The antibody Fv studied here covered a stretch of β-sheet and its adjoining loops on UPF0235 protein TEU_07805, where a small hydrophobic patch lay among many charged side chains. All structures were modelled, and every effect on binding is a prediction drawn from them rather than a measurement.

Target sequence: MGAKFLKDTKDGALLLIYVQPKAKKNGIEGVDEWRGRLKVRIQAPPVEGKANREVVKFFSKMLGADVEIVGGETSREKTLLIRGLSAEEVRKKLGL

Starting design: VH: QVQLQESGPGLVAPSQSLSITCTVSGFSLTDNSVNWVRQPPGKGLEWLGMIAYDGGTAYNSALKSRLSISKDNSKSQVFLKMNSLHTDDTARYYCARFNVGDPSYWGQGTTVTVSS VL: DIVLTQSPASLSASVGETVTITCRASGNIKGRLAWYQQKQGKSPQLLVYYADVLEDGVPSRFSGSGSGTQYSLKINSLQPDDFGSYYCQHLYSYPLTFGGGTKLEIK

Residues are numbered sequentially along each chain. HC and LC mark the binder's heavy and light chains, and residues without either label belong to the target. In the starting design, which served as the first lead, the heavy chain gripped the Gly72–Arg76 loop and neighbouring Glu77, while the light chain lay across Thr9, Leu14 and Val70.

In the first trial, HC N32Y with LC D56N/Y94M was judged to have weaker predicted binding than the starting design. HC Tyr32 exchanged the asparagine's hydrogen bond to Ser75 for bonds to Arg35 and Glu77. LC Met94, lacking a hydroxyl, lost the tyrosine's bond to Thr74, and LC position 56 only grazed Lys7 in either form. No single substitution could be blamed.

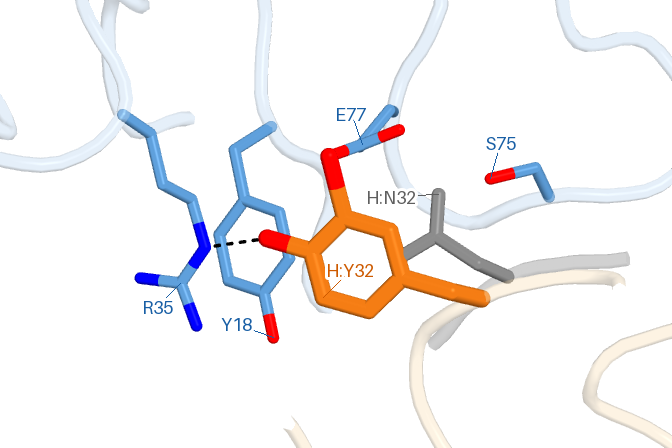
HC N32Y near Tyr18, Arg35, Ser75 and Glu77, with the old side chain in gray, the new in orange and target residues in blue. Only one of the repeated predictions is pictured each time, with dashes for its possible hydrogen bonds; the text counts only contacts that most of the models share.

For HC D31L/N99D/D102N, the prediction was a large loss of affinity. The complex could not be modelled reliably, so only the former contacts offered clues. HC Asp31 and HC Asp102 had formed salt bridges with Arg35 and Arg37, which neutral replacements could not do. HC Asn99 had bonded to the backbone of Gly72 and Glu77, where aspartate would lack the amide's hydrogen-bond donor.

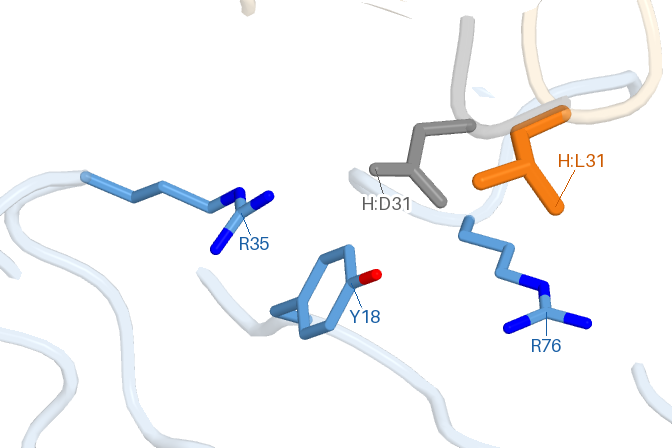
HC D31L with Tyr18, Arg35 and Arg76.

With HC D31A/S33N in place, the target was predicted to be engaged less well than by the current lead. HC Ala31 kept the backbone bonds to Ser75 and Arg76 but gave up Tyr18 and the Arg35 salt bridge. HC Asn33 still bonded to Thr74, though no longer to its backbone, and neighbouring contacts with that loop also lapsed. Either substitution could have loosened the grip.

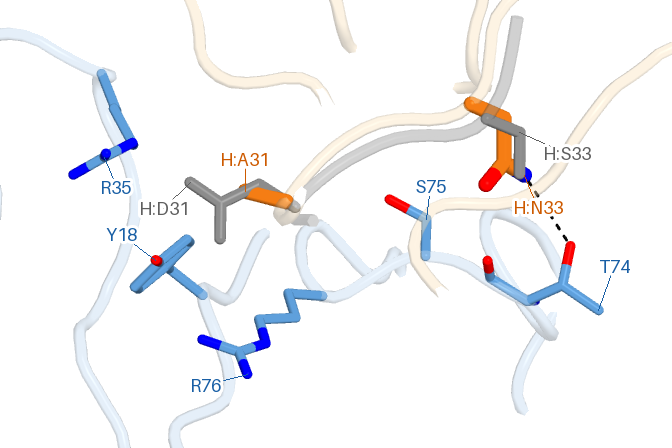
HC D31A/S33N with Tyr18, Arg35, Thr74, Ser75 and Arg76.

The variant combining HC D102E and LC R32A was judged far worse in predicted binding, and yielded no dependable model. Glutamate preserved the charge that had paired with Arg37 but lengthened its reach. Alanine removed an arginine that had rested on Val70, bonded to its backbone and formed a salt bridge with Glu73. The latter was the more drastic change chemically, although it was not isolated here.

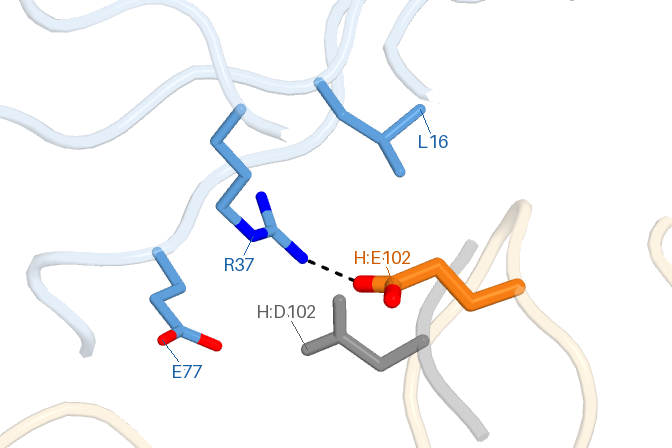
HC D102E with Leu16, Arg37 and Glu77.

The expected result of HC V100G with LC R32K/Y50R was a drop in affinity. HC Gly100 lost the valine's packing on Val70, Gly71 and Thr79, along with its backbone bond to Thr79. LC Arg50 abandoned the tyrosine's contacts with Thr9, Asp11, Val70 and Leu81 and scarcely reached Leu14. LC Lys32 retained the Glu73 salt bridge and bonded to the Ile69 backbone, but left Val70. Together, the substitutions uncovered much of the hydrophobic patch, a plausible cause of the loss.

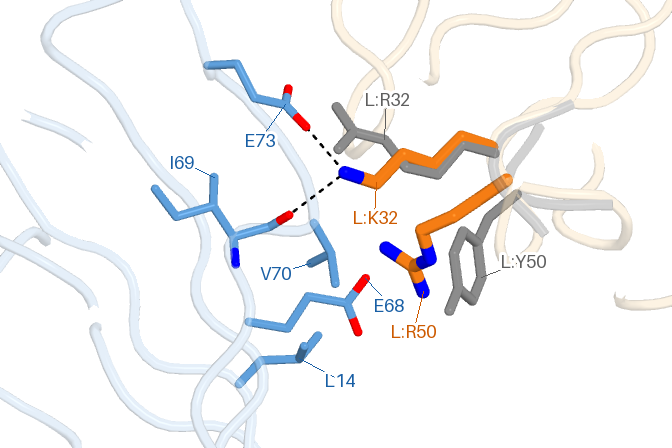
LC R32K/Y50R with Leu14, Glu68, Ile69, Val70 and Glu73, the old binder overlaid on the new pose.

Carrying HC V100I alone, the binder was predicted to engage the target about as well as the current lead, which was retained. Isoleucine kept the packing on Val70 and the backbone bond to Thr79, while packing less on Gly71 and Thr79. The site appeared to accept either branched aliphatic residue.

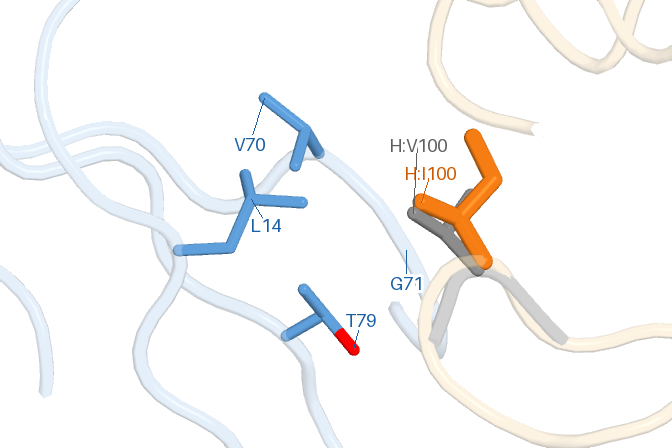
HC V100I with Leu14, Val70, Gly71 and Thr79.

The HC S33E variant was judged better in predicted binding and became the current lead. Glutamate in this CDR-H1 position kept a hydrogen bond to Thr74 but lost the serine's bond to that residue's backbone. A carboxylate may be a stronger acceptor for the threonine hydroxyl, but the contacts alone did not explain the gain.

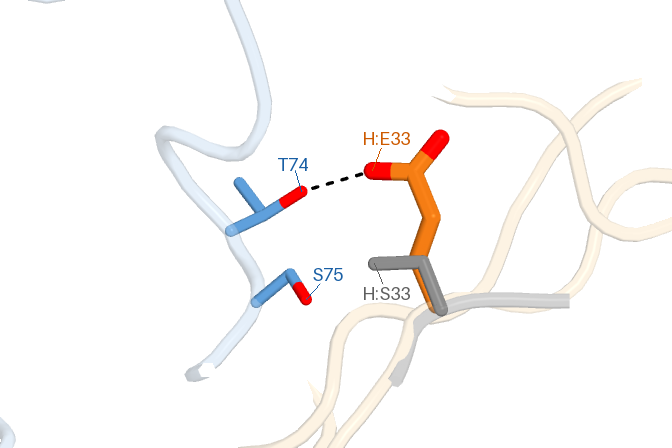
HC S33E with Thr74 and Ser75.

Affinity was expected to fall sharply with HC E33T/V100F and LC R32Q, for which no credible complex emerged. The trial removed the new carboxylate beside Thr74, introduced a bulky ring next to Val70 and withdrew the charge facing Glu73. Their separate effects could not be resolved.

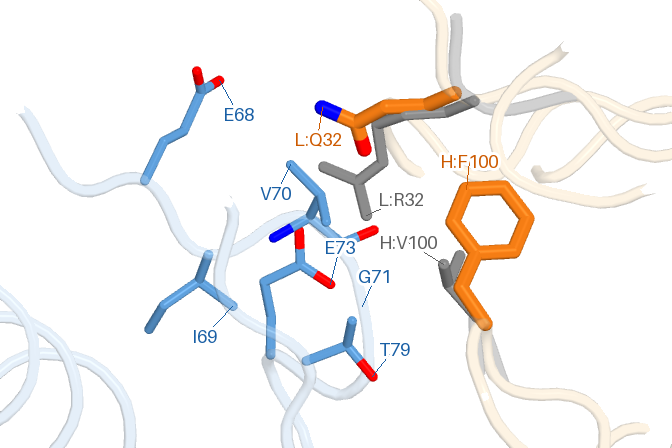
HC V100F and LC R32Q with Glu68, Ile69, Val70, Gly71, Glu73 and Thr79.

With HC V100I and LC Y49E/D52E in place, modelled engagement improved, and all three substitutions were carried forward. At LC framework position 49, glutamate traded the tyrosine's packing on Leu14 for a salt bridge with Lys7, which also gained a bond from the backbone of HC Gly101. LC Glu52 replaced a hydrogen bond to Thr9 with packing on Thr9 and Lys10 and a bond to the Lys10 backbone. HC Ile100 stayed on Val70. Because it had been neutral alone, the gain probably arose from the light-chain pair, whose acidic side chains suited this lysine-bearing edge.

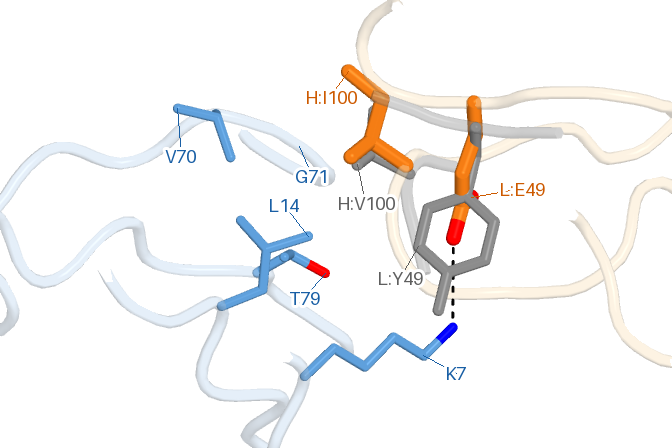
HC V100I and LC Y49E with Lys7, Leu14, Val70, Gly71 and Thr79.

Scored on its own against the current lead, HC N32Y gave weaker predicted binding. The asparagine had bonded to both Ser75 and Glu77. Tyrosine bonded to and packed on Glu77 but lost Ser75, and the salt bridge from HC Arg97 to Glu77 disappeared. The ring may have been too large for this polar junction.

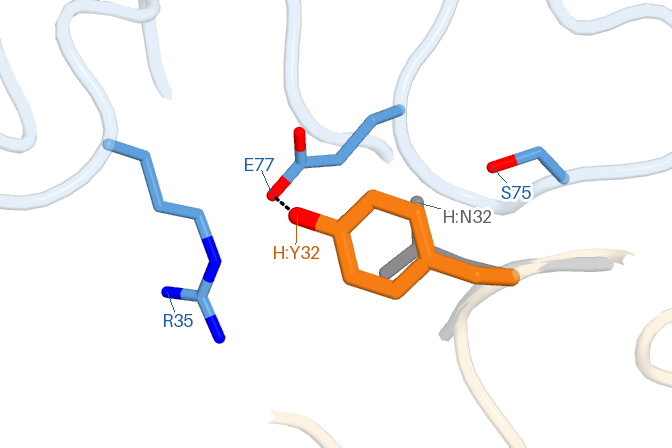
HC N32Y with Arg35, Ser75 and Glu77.

The prediction for HC D31Y/Y53S was a loss of affinity. HC Tyr31 packed on Tyr18 and Arg76 and kept its backbone bonds, but lacked the aspartate's hydrogen bond to Tyr18 and salt bridge with Arg35. HC Ser53 still bonded to the Thr74 backbone, while losing the ring's packing along Thr74, Ser75 and Arg76. This trial could not separate the two effects.

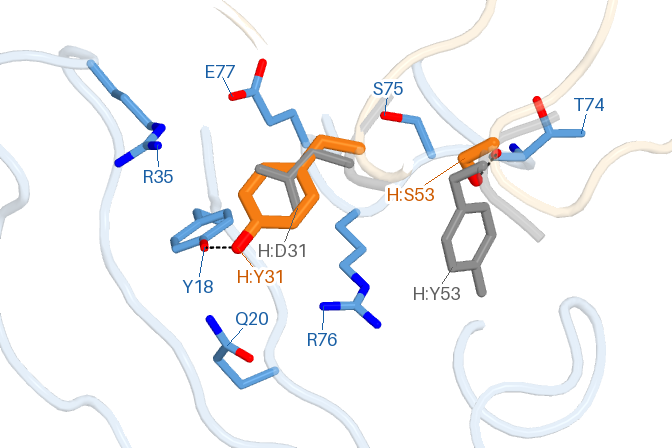
HC D31Y/Y53S with Tyr18, Gln20, Arg35, Thr74, Ser75, Arg76 and Glu77.

With HC N32D in place, the target was predicted to be held about equally well, and the lead was unchanged. Aspartate kept the Ser75 bond and packed on Glu77, although it lost the hydrogen bond to that residue and brought a like charge close to it. Its tolerance suggested that compact, polar shape mattered more here than charge.

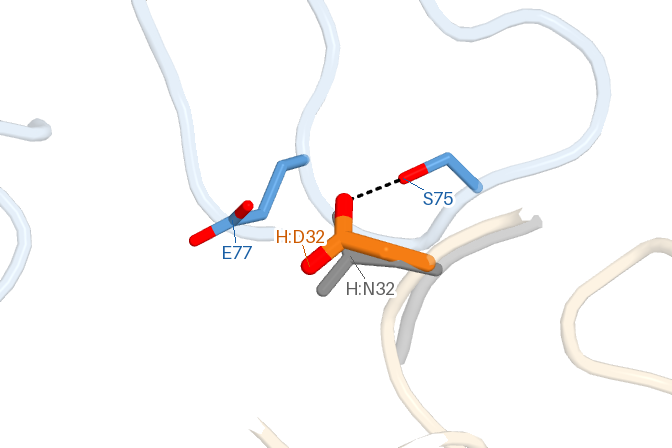
HC N32D with Ser75 and Glu77.

The LC R32N variant was judged far worse in predicted binding. The short, neutral asparagine hardly reached Val70, losing the arginine's packing, backbone bond and Glu73 salt bridge, and LC Tyr50 also slipped off Val70. This single substitution showed how heavily the modelled interface relied on the CDR-L1 arginine, whose removal may have contributed to the earlier large losses.

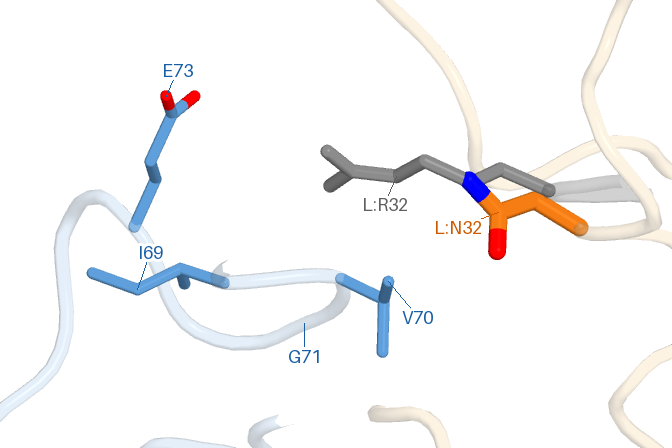
LC R32N with Ile69, Val70, Gly71 and Glu73.

A steep decline in affinity was predicted for LC R32W/V53W, and its binding mode remained uncertain. Tryptophan offered bulk at LC position 32 but no charge for Glu73. LC Val53 had only brushed Lys7, Asp8 and Thr9, and whether a large ring fitted there was left open.

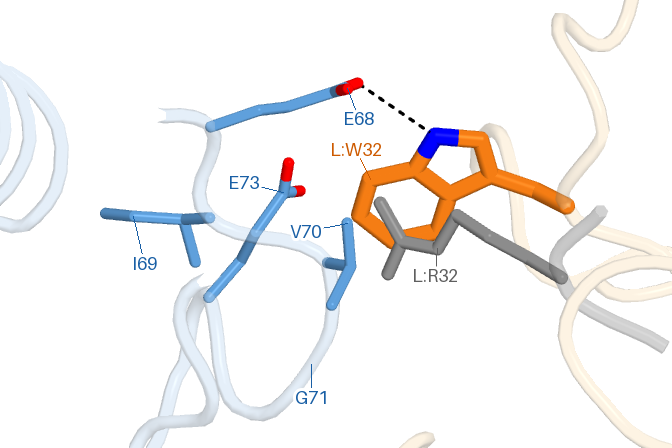
LC R32W with Glu68, Ile69, Val70, Gly71 and Glu73.

With HC Y53S and LC G31S, the target was predicted to be engaged better, and this variant became the current lead. LC Ser31 hydrogen-bonded to Lys10, where glycine had made no stable contact. HC Ser53 shed the tyrosine's packing but bonded to the Thr74 backbone through both its main chain and its hydroxyl. Nearby, LC Tyr50 shifted from Leu14 and Val70 towards Asp11. Neither substitution could be credited alone, but the result suggested that HC D31Y had been the main liability in the earlier pairing with HC Y53S.

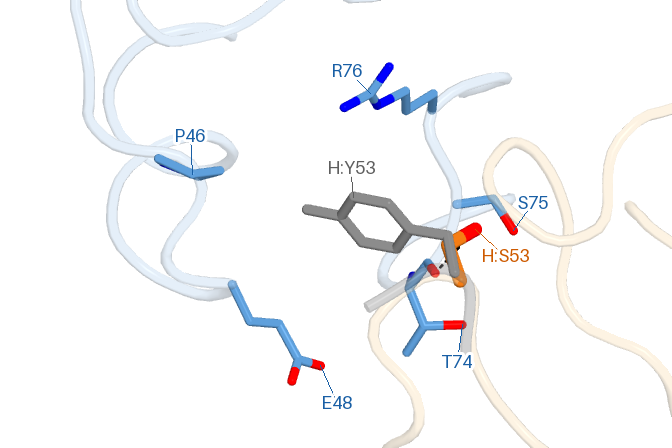
HC Y53S with Pro46, Glu48, Thr74, Ser75 and Arg76.

The variant combining HC I100F with LC S31D/E49P was judged much weaker in predicted binding. LC Pro49 lost the Lys7 salt bridge. LC Asp31 formed one with Lys10 but sat close to the like-charged Asp11. HC Phe100 packed on Val70 and Gly71 and kept the Thr79 bond, yet the adjacent HC Asn99 lost its hold on Gly71 and Gly72, perhaps through crowding. Any of these changes could have contributed.

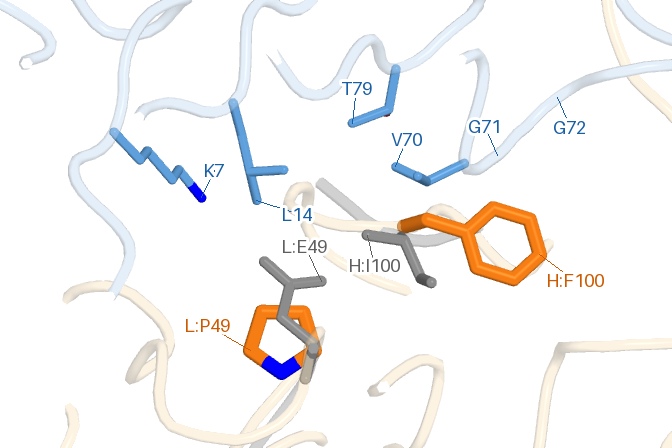
HC I100F and LC E49P with Lys7, Leu14, Val70, Gly71, Gly72 and Thr79.

For HC N32F, the expected outcome was a large loss of affinity. Phenylalanine packed on Glu77 but could not replace the asparagine's hydrogen bond. The salt bridges from HC Arg97 to Glu77 and from HC Asp31 to Arg35 were also lost. As with tyrosine, a ring appeared to disturb the polar network, here without a hydroxyl to compensate.

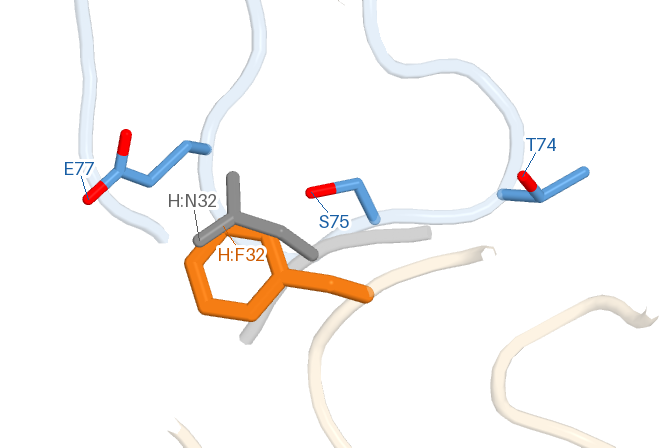
HC N32F with Thr74, Ser75 and Glu77.

The best design overall carried HC S33E/Y53S/V100I and LC G31S/Y49E/D52E. Its interface was modelled with confidence, and its predicted binding was far better than that of the starting design.

Final design: VH: QVQLQESGPGLVAPSQSLSITCTVSGFSLTDNEVNWVRQPPGKGLEWLGMIASDGGTAYNSALKSRLSISKDNSKSQVFLKMNSLHTDDTARYYCARFNIGDPSYWGQGTTVTVSS VL: DIVLTQSPASLSASVGETVTITCRASGNIKSRLAWYQQKQGKSPQLLVEYAEVLEDGVPSRFSGSGSGTQYSLKINSLQPDDFGSYYCQHLYSYPLTFGGGTKLEIK

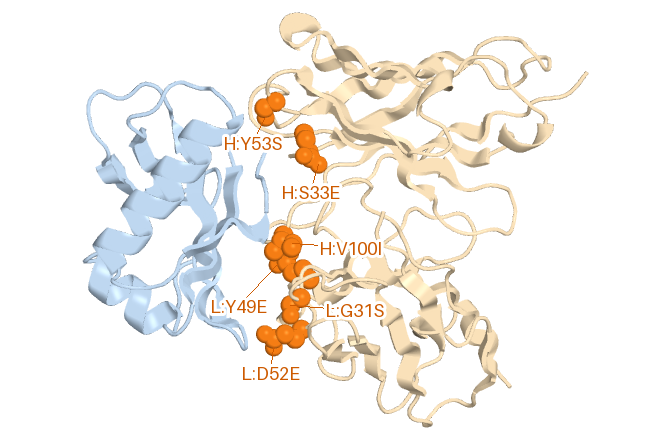
The whole final complex, with the target in pale blue, the binder in pale orange and side chains differing from the start as orange spheres.

Overall, the predictions favoured a compact hydrophobic contact surrounded by matched charges and hydrogen bonds. Val70 was best covered by valine or isoleucine at HC 100, LC Arg32 reaching across to Glu73, and LC Tyr50 lying alongside. The Thr74–Glu77 segment suited glutamate at HC 33 and a small polar residue at HC 32, while serine sufficed at HC 53. HC Asp31, Arg97 and Asp102 supplied partners for Arg35, Glu77 and Arg37, and HC Asn99 held the target backbone, although none of these was varied alone. Along the Lys7–Lys10 edge, the favoured combination was glutamate at LC 49 and 52 with serine at LC 31. The clearest things to avoid were aromatic rings at HC 32 and the loss of LC Arg32. Replacing HC Asp31, or placing glycine or phenylalanine at HC 100, also accompanied weaker predicted binding, but only in combination with other substitutions.